Side-chain replacements in a minibinder against NAD(P)H-quinone oxidoreductase subunit N

The target is NAD(P)H-quinone oxidoreductase subunit N from the chromatophore of Paulinella chromatophora.

Target sequence: MPLLLTGQEFRRDLERDGALALFVPLEGGAETRLMRRLRAVGYKAYLTSAKGLGDPEAYLLKLHEQHVPHLGRRMSTEGKPEGKSVGHVPKVMPMLGPLLEGKSPILLWLLEGQVLSSSELSAISNLPKREPRLKIVVEMGGARALRWESLGKLVESR

Starting binder sequence: SYEEKLRKIIKKLDPFQQEMMLDMLKYGKKEGYSDEQVFVSLFLFAMRNVGENRKEEFYEIYNQ

A model of the two together, with the target as the first chain:
Amino acid sequence: MPLLLTGQEFRRDLERDGALALFVPLEGGAETRLMRRLRAVGYKAYLTSAKGLGDPEAYLLKLHEQHVPHLGRRMSTEGKPEGKSVGHVPKVMPMLGPLLEGKSPILLWLLEGQVLSSSELSAISNLPKREPRLKIVVEMGGARALRWESLGKLVESR
Amino acid sequence: SYEEKLRKIIKKLDPFQQEMMLDMLKYGKKEGYSDEQVFVSLFLFAMRNVGENRKEEFYEIYNQ
Repeated sequence: MPLLLTGQEFRRDLERDGALALFVPLEGGAETRLMRRLRAVGYKAYLTSAKGLGDPEAYLLKLHEQHVPHLGRRMSTEGKPEGKSVGHVPKVMPMLGPLLEGKSPILLWLLEGQVLSSSELSAISNLPKREPRLKIVVEMGGARALRWESLGKLVESR
Repeated sequence: SYEEKLRKIIKKLDPFQQEMMLDMLKYGKKEGYSDEQVFVSLFLFAMRNVGENRKEEFYEIYNQ
């Protein structure tokens, strides 16, 4: 399939559905061109791993607590320590804060989406309904050919 | 200092990751987050974006 037509179809589906699951051939590369095309038409993009998001809405859009790796103890999502250990982790900024300040359409591109639970995928799929400027792509792992589908419908069928 | 640690972290990232980190740094300063809040936010973002084999070098910066 010509990448130019694929890019038009990808953008159409992304803007229609808000969130897409993307399946990328093992050799890679096509997904980079899809993202570059979206940036060329005005999307401001952030790319990060899906690992350890916790509550996706909180991590992405709110001031939130996050566990610092290798502390040995968990912190609550409200900043209160669990148990008796003395762990201090300040509340952190929303990841998408810089992009929400502008007016550009927002693209969040999540790598390693296969680690996300059905609950996390559902939460992610609903974020564009509350923030219409936000579009989300979740890479779900490899496939023989590049393909994508609505993240919301994928979660409903599972 | 947090500023020195952030410079070390950013220097180790690729240009796209650096762009994101600098956006977040500017946002944090504009919104009035504390230096610690900004540092932890950016450190955790970096940790999400580096391979497992590189994480120890970032922890070394965090613990300085």

All structures and outcomes described here are computed predictions, untested by experiment.

The first trial changes binder Tyr27 to Asp, and the design ranks far worse. In the parent sequence, the best design so far, this ring on helix 2 lies against target Met93, Gly97, Pro98 and Glu101. The variant cannot be placed reliably, but a short carboxylate would plausibly cover less nonpolar surface and repel Glu101.

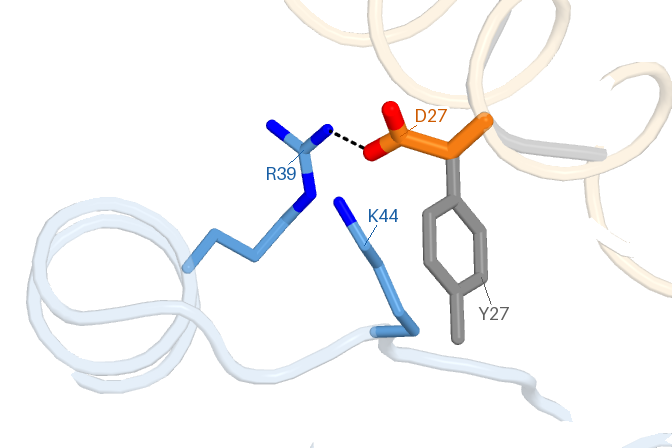
Binder Tyr27 to Asp, with the old binder overlaid on the new pose, the old side chain gray, the new one orange, and target Arg39 and Lys44 blue. Throughout, dashed lines are the polar contacts of just the one model drawn; the text goes by what most predictions agree on, which may be fewer bonds.

Changing binder Met20 to Gln leaves predicted binding essentially unchanged, and the replacement is not kept. Glutamine preserves the contact with target Tyr46 and adds a hydrogen bond to the backbone of target Leu47, which may only repay the cost of taking an amide out of water.

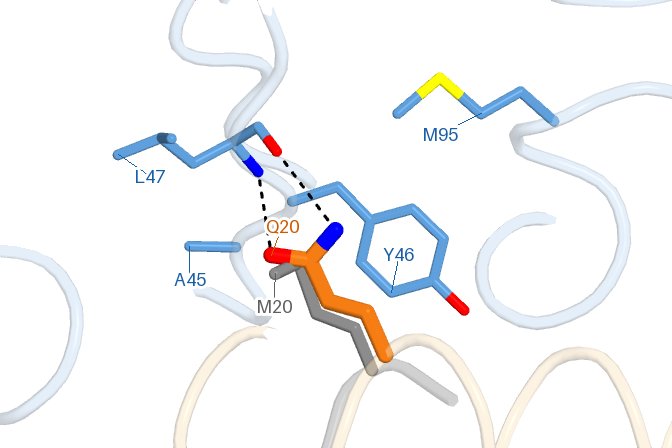
Binder Met20 to Gln, beside target Tyr46, Leu47 and Met95.

Together, binder Phe16 to Arg and Tyr59 to Thr come out behind in the prediction. Phenylalanine rests against target Arg39, Ala45 and Leu47, whereas arginine brings a like charge close to Arg39, whose salt bridge with binder Glu19 disappears. Threonine retains target His70 but loses Pro69, so either replacement could be responsible.

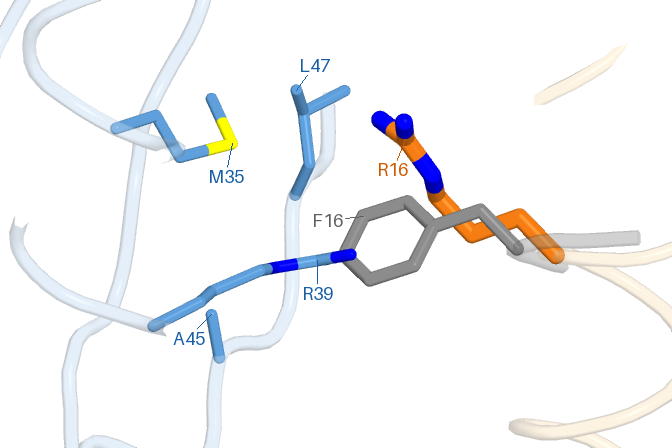
Binder Phe16 to Arg, beside target Arg39, Ala45 and Leu47.

With binder Arg48 to Glu, predicted binding is weaker. This arginine on helix 3 touches target Leu53 and hydrogen-bonds to target Tyr59 and the backbone of Lys51 and Gly52. Glutamate is shorter and cannot donate such bonds, a likely explanation, although its modelled position is uncertain.

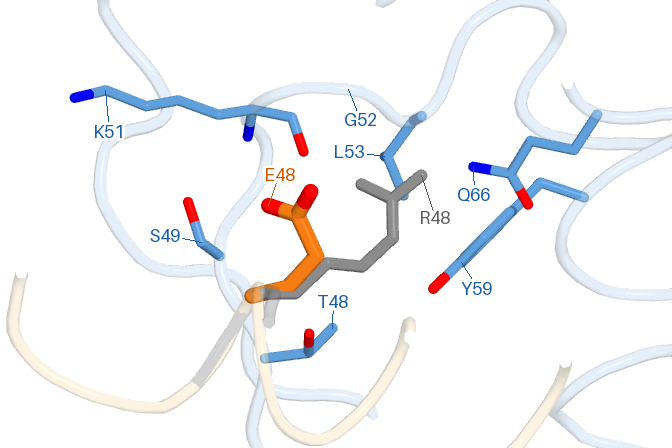
Binder Arg48 to Glu, beside target Lys51, Gly52, Leu53 and Tyr59.

The next trial combines binder Tyr27 to His with Lys30 to Asp and ranks far worse. No dependable arrangement emerges. A smaller, more polar ring may cover the surface around target Pro98 poorly, while aspartate puts an acid where lysine forms a salt bridge with target Glu101. Their effects cannot be separated.

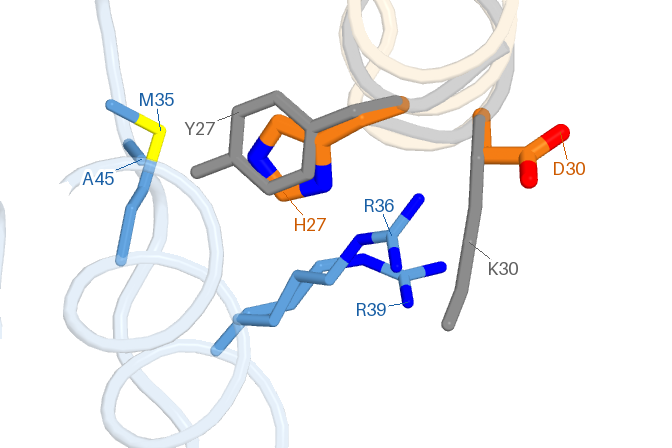
Binder Tyr27 to His and Lys30 to Asp, with the old binder overlaid on the new pose, near target Met35, Arg36 and Arg39.

Binder Met20 to Leu reduces predicted binding. Methionine lies against target Tyr46, but the leucine variant has no well-defined placement. Since polar glutamine is tolerated here, shape may matter more than hydrophobicity, with leucine branching too near the backbone.

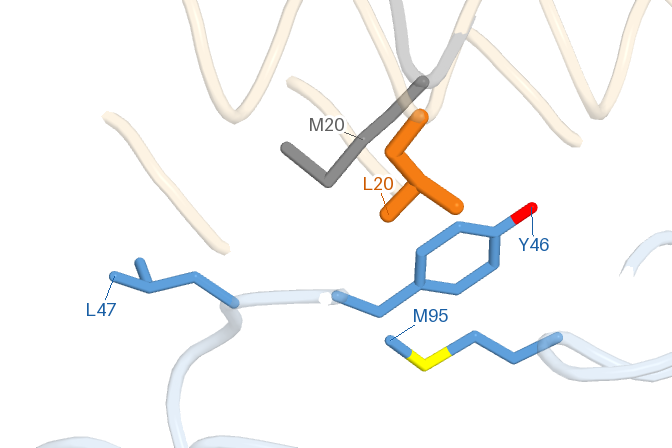
Binder Met20 to Leu, beside target Tyr46, Leu47 and Met95.

Changing binder Phe45 to Gln makes the design rank far better. Phenylalanine touches only target Met95; glutamine keeps that contact and hydrogen-bonds to target Thr48 and Tyr59. Binder Gln17 also gains a bond to the backbone of target Leu47. The amide appears to satisfy hydroxyl groups that a phenyl ring cannot, and Gln45 enters the parent sequence.

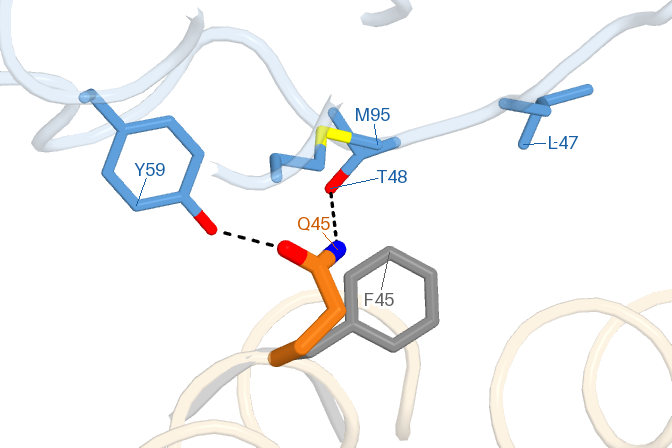
Binder Phe45 to Gln, beside target Thr48, Tyr59 and Met95.

On this background, binder Met20 to Phe comes out far behind in the prediction. The ring reaches target Met95 as well as Tyr46, but binder Glu19 loses its salt bridge to target Arg39, and binder Asn49 its hydrogen bond to target Thr48. Rigid bulk here may shift the surrounding interface.

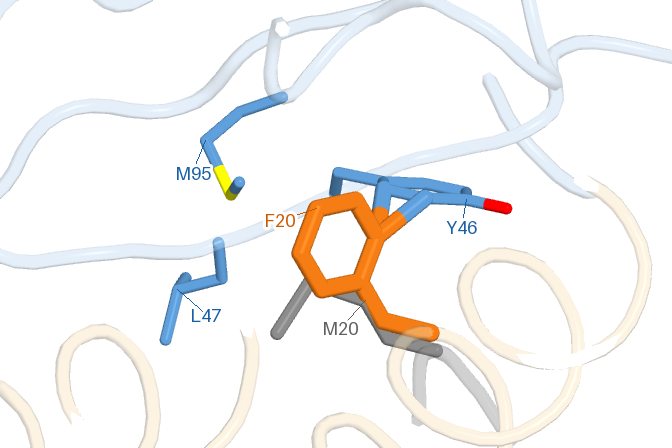
Binder Met20 to Phe, beside target Tyr46, Leu47 and Met95.

Predicted binding is reduced by binder Tyr62 to Phe, on helix 4. Without its hydroxyl, the ring moves from target Leu71 to Met75, and the distant bridge between binder Lys30 and target Glu101 is lost. The tyrosine makes no hydrogen bond to the target, so local contacts do not readily explain the result.

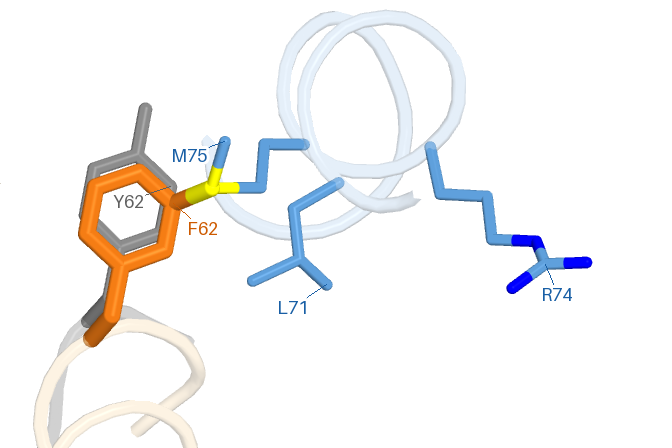
Binder Tyr62 to Phe, beside target Leu71, Arg74 and Met75.

Binder Leu42 to Trp ranks far worse. Leucine, on helix 3, only grazes target Met93, and tryptophan finds no lasting partner on the target. Binder Gln17 and Asn49 lose their hydrogen bonds to the target backbone, perhaps because the large indole disturbs the binder's own helix packing.

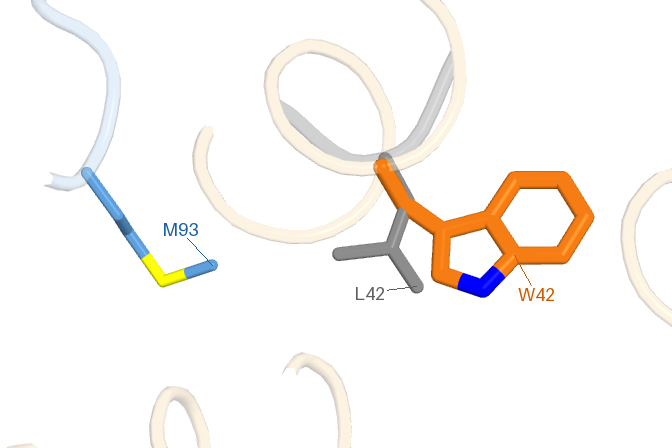
Binder Leu42 to Trp, beside target Met93.

Changing binder Gln45 to Met gives weaker predicted binding. Methionine still touches target Met95 but gives up the hydrogen bonds to target Thr48 and Tyr59. Because the two side chains are similar in size, glutamine's advantage over phenylalanine probably owes something to its amide, beyond reduced bulk.

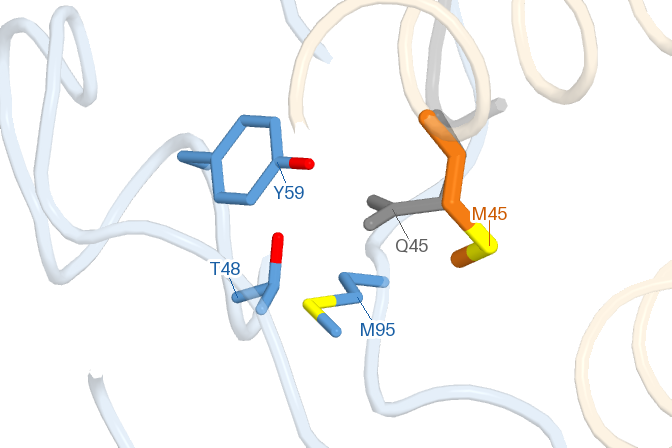
Binder Gln45 to Met, beside target Thr48, Tyr59 and Met95.

Pairing binder Met24 to Leu with Tyr27 to Trp leaves predicted binding about the same. Leucine adds target Met95 to the contacts with Met93 and Pro98, while tryptophan adds target Pro94 and a hydrogen bond to Glu101. Losses elsewhere, including binder Asp23's hold on target Tyr46 and Pro98, may offset these gains. The pair is not retained.

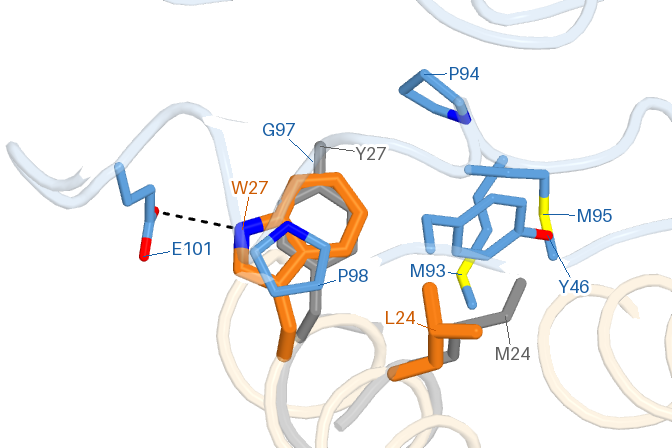
Binder Met24 to Leu and Tyr27 to Trp, beside target Met93, Pro94, Met95, Pro98 and Glu101.

Pairing binder Tyr27 to Trp with Glu31 to Lys improves predicted binding. Tryptophan again reaches target Pro94 and bonds to Glu101. Lysine scarcely meets Glu101, but it removes an acid from beside that target carboxylate, plausibly relieving repulsion. This trial alone cannot divide the credit, and both replacements join the parent sequence.

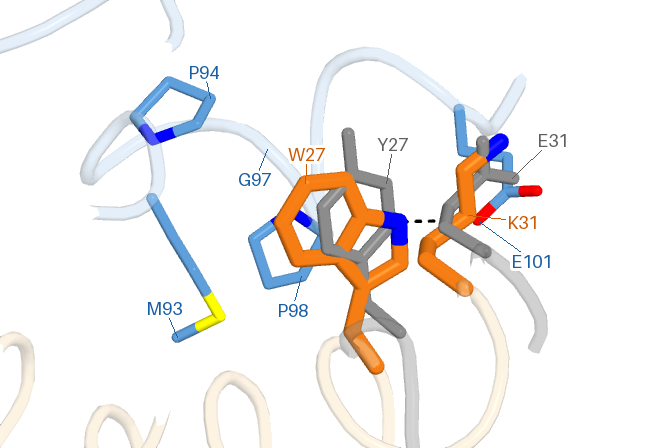
Binder Tyr27 to Trp and Glu31 to Lys, beside target Pro94, Pro98 and Glu101.

In the new parent sequence, binder Met20 to Gln ranks about the same. Glutamine keeps target Tyr46, leaves Met95 and bonds to the backbone of Leu47, while binder Gln17 loses its own bond to that residue. One amide seems merely to stand in for another, and methionine stays.

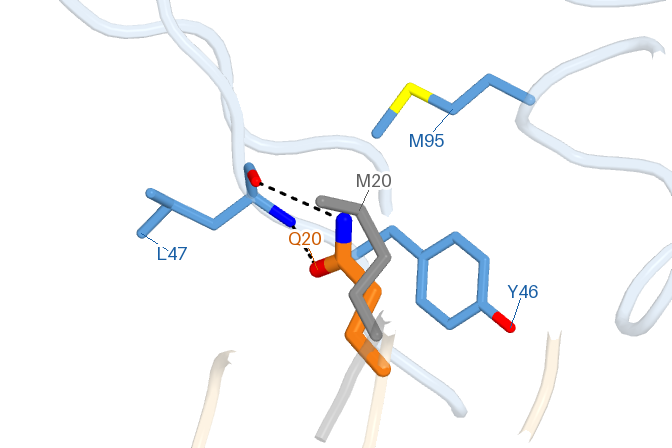
Binder Met20 to Gln, beside target Tyr46, Leu47 and Met95.

When binder Met20 to Gln is joined by Val40 to Leu, predicted binding is far weaker. Glutamine again bonds to target Leu47. Leucine extends from valine's contact with target Pro90 to Val68 and Val92, but binder Tyr33 and Glu36 lose target Leu63 and Pro90, respectively. As Gln20 alone is neutral, the likely cause is crowding by leucine, at least in this pairing.

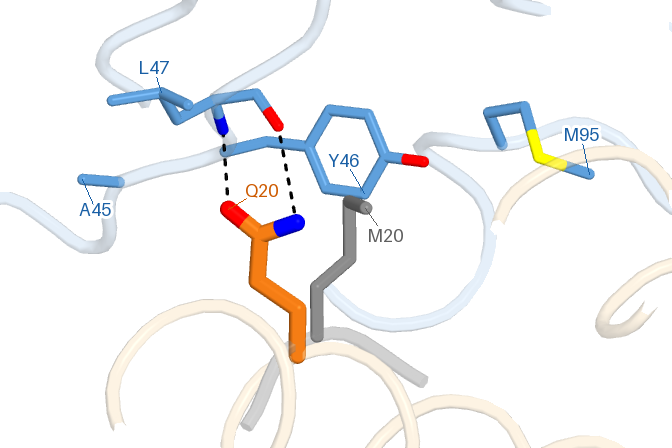
Binder Met20 to Gln, beside target Ala45, Tyr46, Leu47 and Met95.

Binder Met24 to Leu, made alone, ranks worse. The side chain keeps target Pro98 but exchanges Met93 for Tyr46 and Met95. Losing Met93 might matter, since leucine retains it in the earlier, neutral pairing, but Met24 also loses it without penalty in a Gln20 variant, so the cause remains unclear.

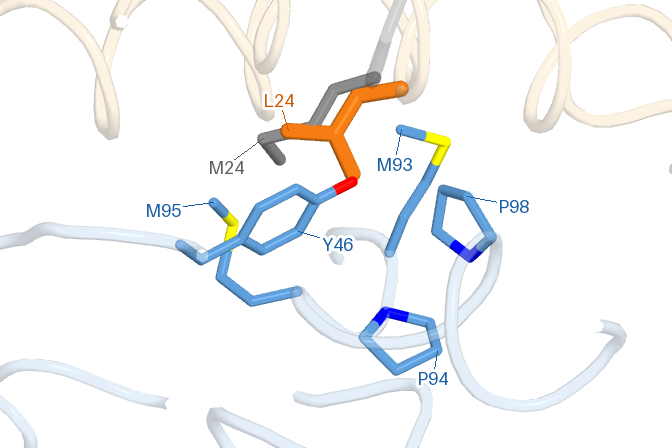
Binder Met24 to Leu, beside target Tyr46, Met93, Met95 and Pro98.

Predicted binding is essentially unchanged by binder Arg7 to Lys with Met20 to Gln, and neither is carried forward. Position 7, on helix 1, makes no persistent target contact with either side chain. Glutamine once more takes over binder Gln17's bond to the backbone of target Leu47.

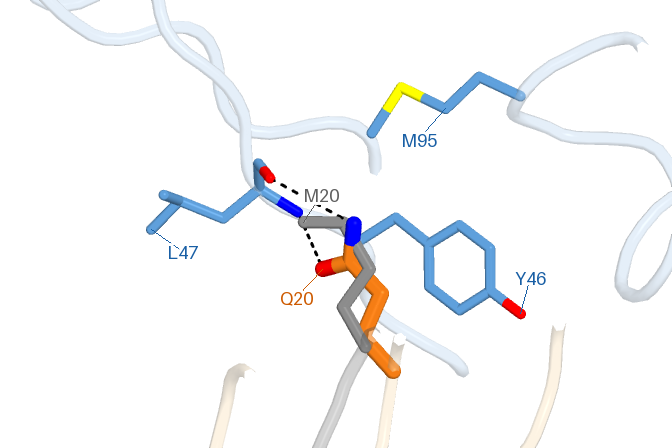
Binder Met20 to Gln, beside target Tyr46, Leu47 and Met95.

Returning binder Trp27 to Tyr comes out slightly ahead in the prediction and is kept. Tyrosine gives up target Pro94 and the hydrogen bond to Glu101, but binder Lys30 regains its salt bridge to Glu101. Tryptophan thus appears dispensable, which points to Lys31 as the source of their earlier joint gain.

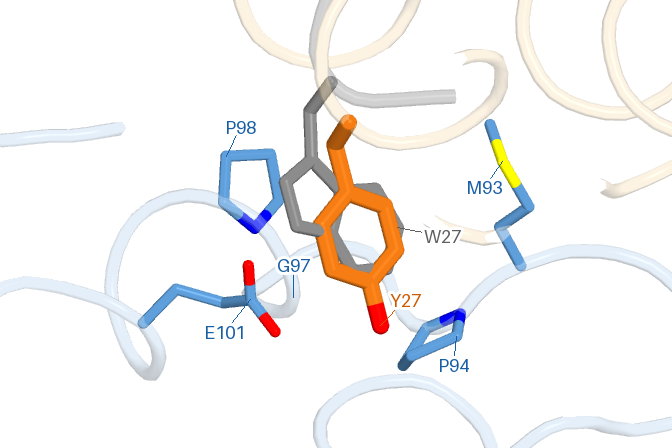
Binder Trp27 to Tyr, beside target Met93, Pro94, Gly97, Pro98 and Glu101.

The best design overall carries Glu31 to Lys and Phe45 to Gln. It ranks far better than the start, and its interface is predicted with moderate confidence.

Final binder sequence: SYEEKLRKIIKKLDPFQQEMMLDMLKYGKKKGYSDEQVFVSLFLQAMRNVGENRKEEFYEIYNQ

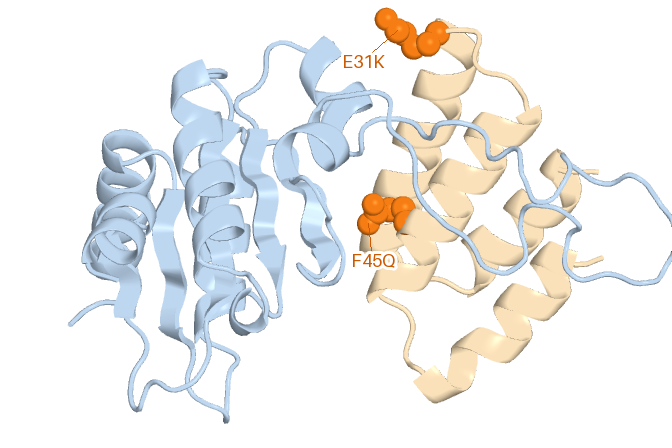
The final complex, with the target pale blue, the binder pale orange, and the replaced side chains Lys31 and Gln45 as orange spheres.

Against this target, the predictions favor hydrogen-bonding side chains on binder helix 3: glutamine at 45 for target Thr48 and Tyr59, and arginine at 48 for the backbone of target Ser49, Lys51 and Gly52. On helix 2 they favor a large aromatic ring at 27 over target Met93 and Pro98, tyrosine marginally more than tryptophan, with lysines at 30 and 31 bridging to target Glu101. Binder Phe16 covers target Arg39, Ala45 and Leu47, though its contribution is not isolated. Flexible methionine or glutamine suits binder position 20, methionine suits 24, and tyrosine suits 62. The predictions disfavor acids facing target Glu101 or at binder position 48, nonpolar side chains at 45, leucine or phenylalanine at 20, and added bulk at 42 and probably 40. Extra contacts alone do not ensure stronger predicted binding.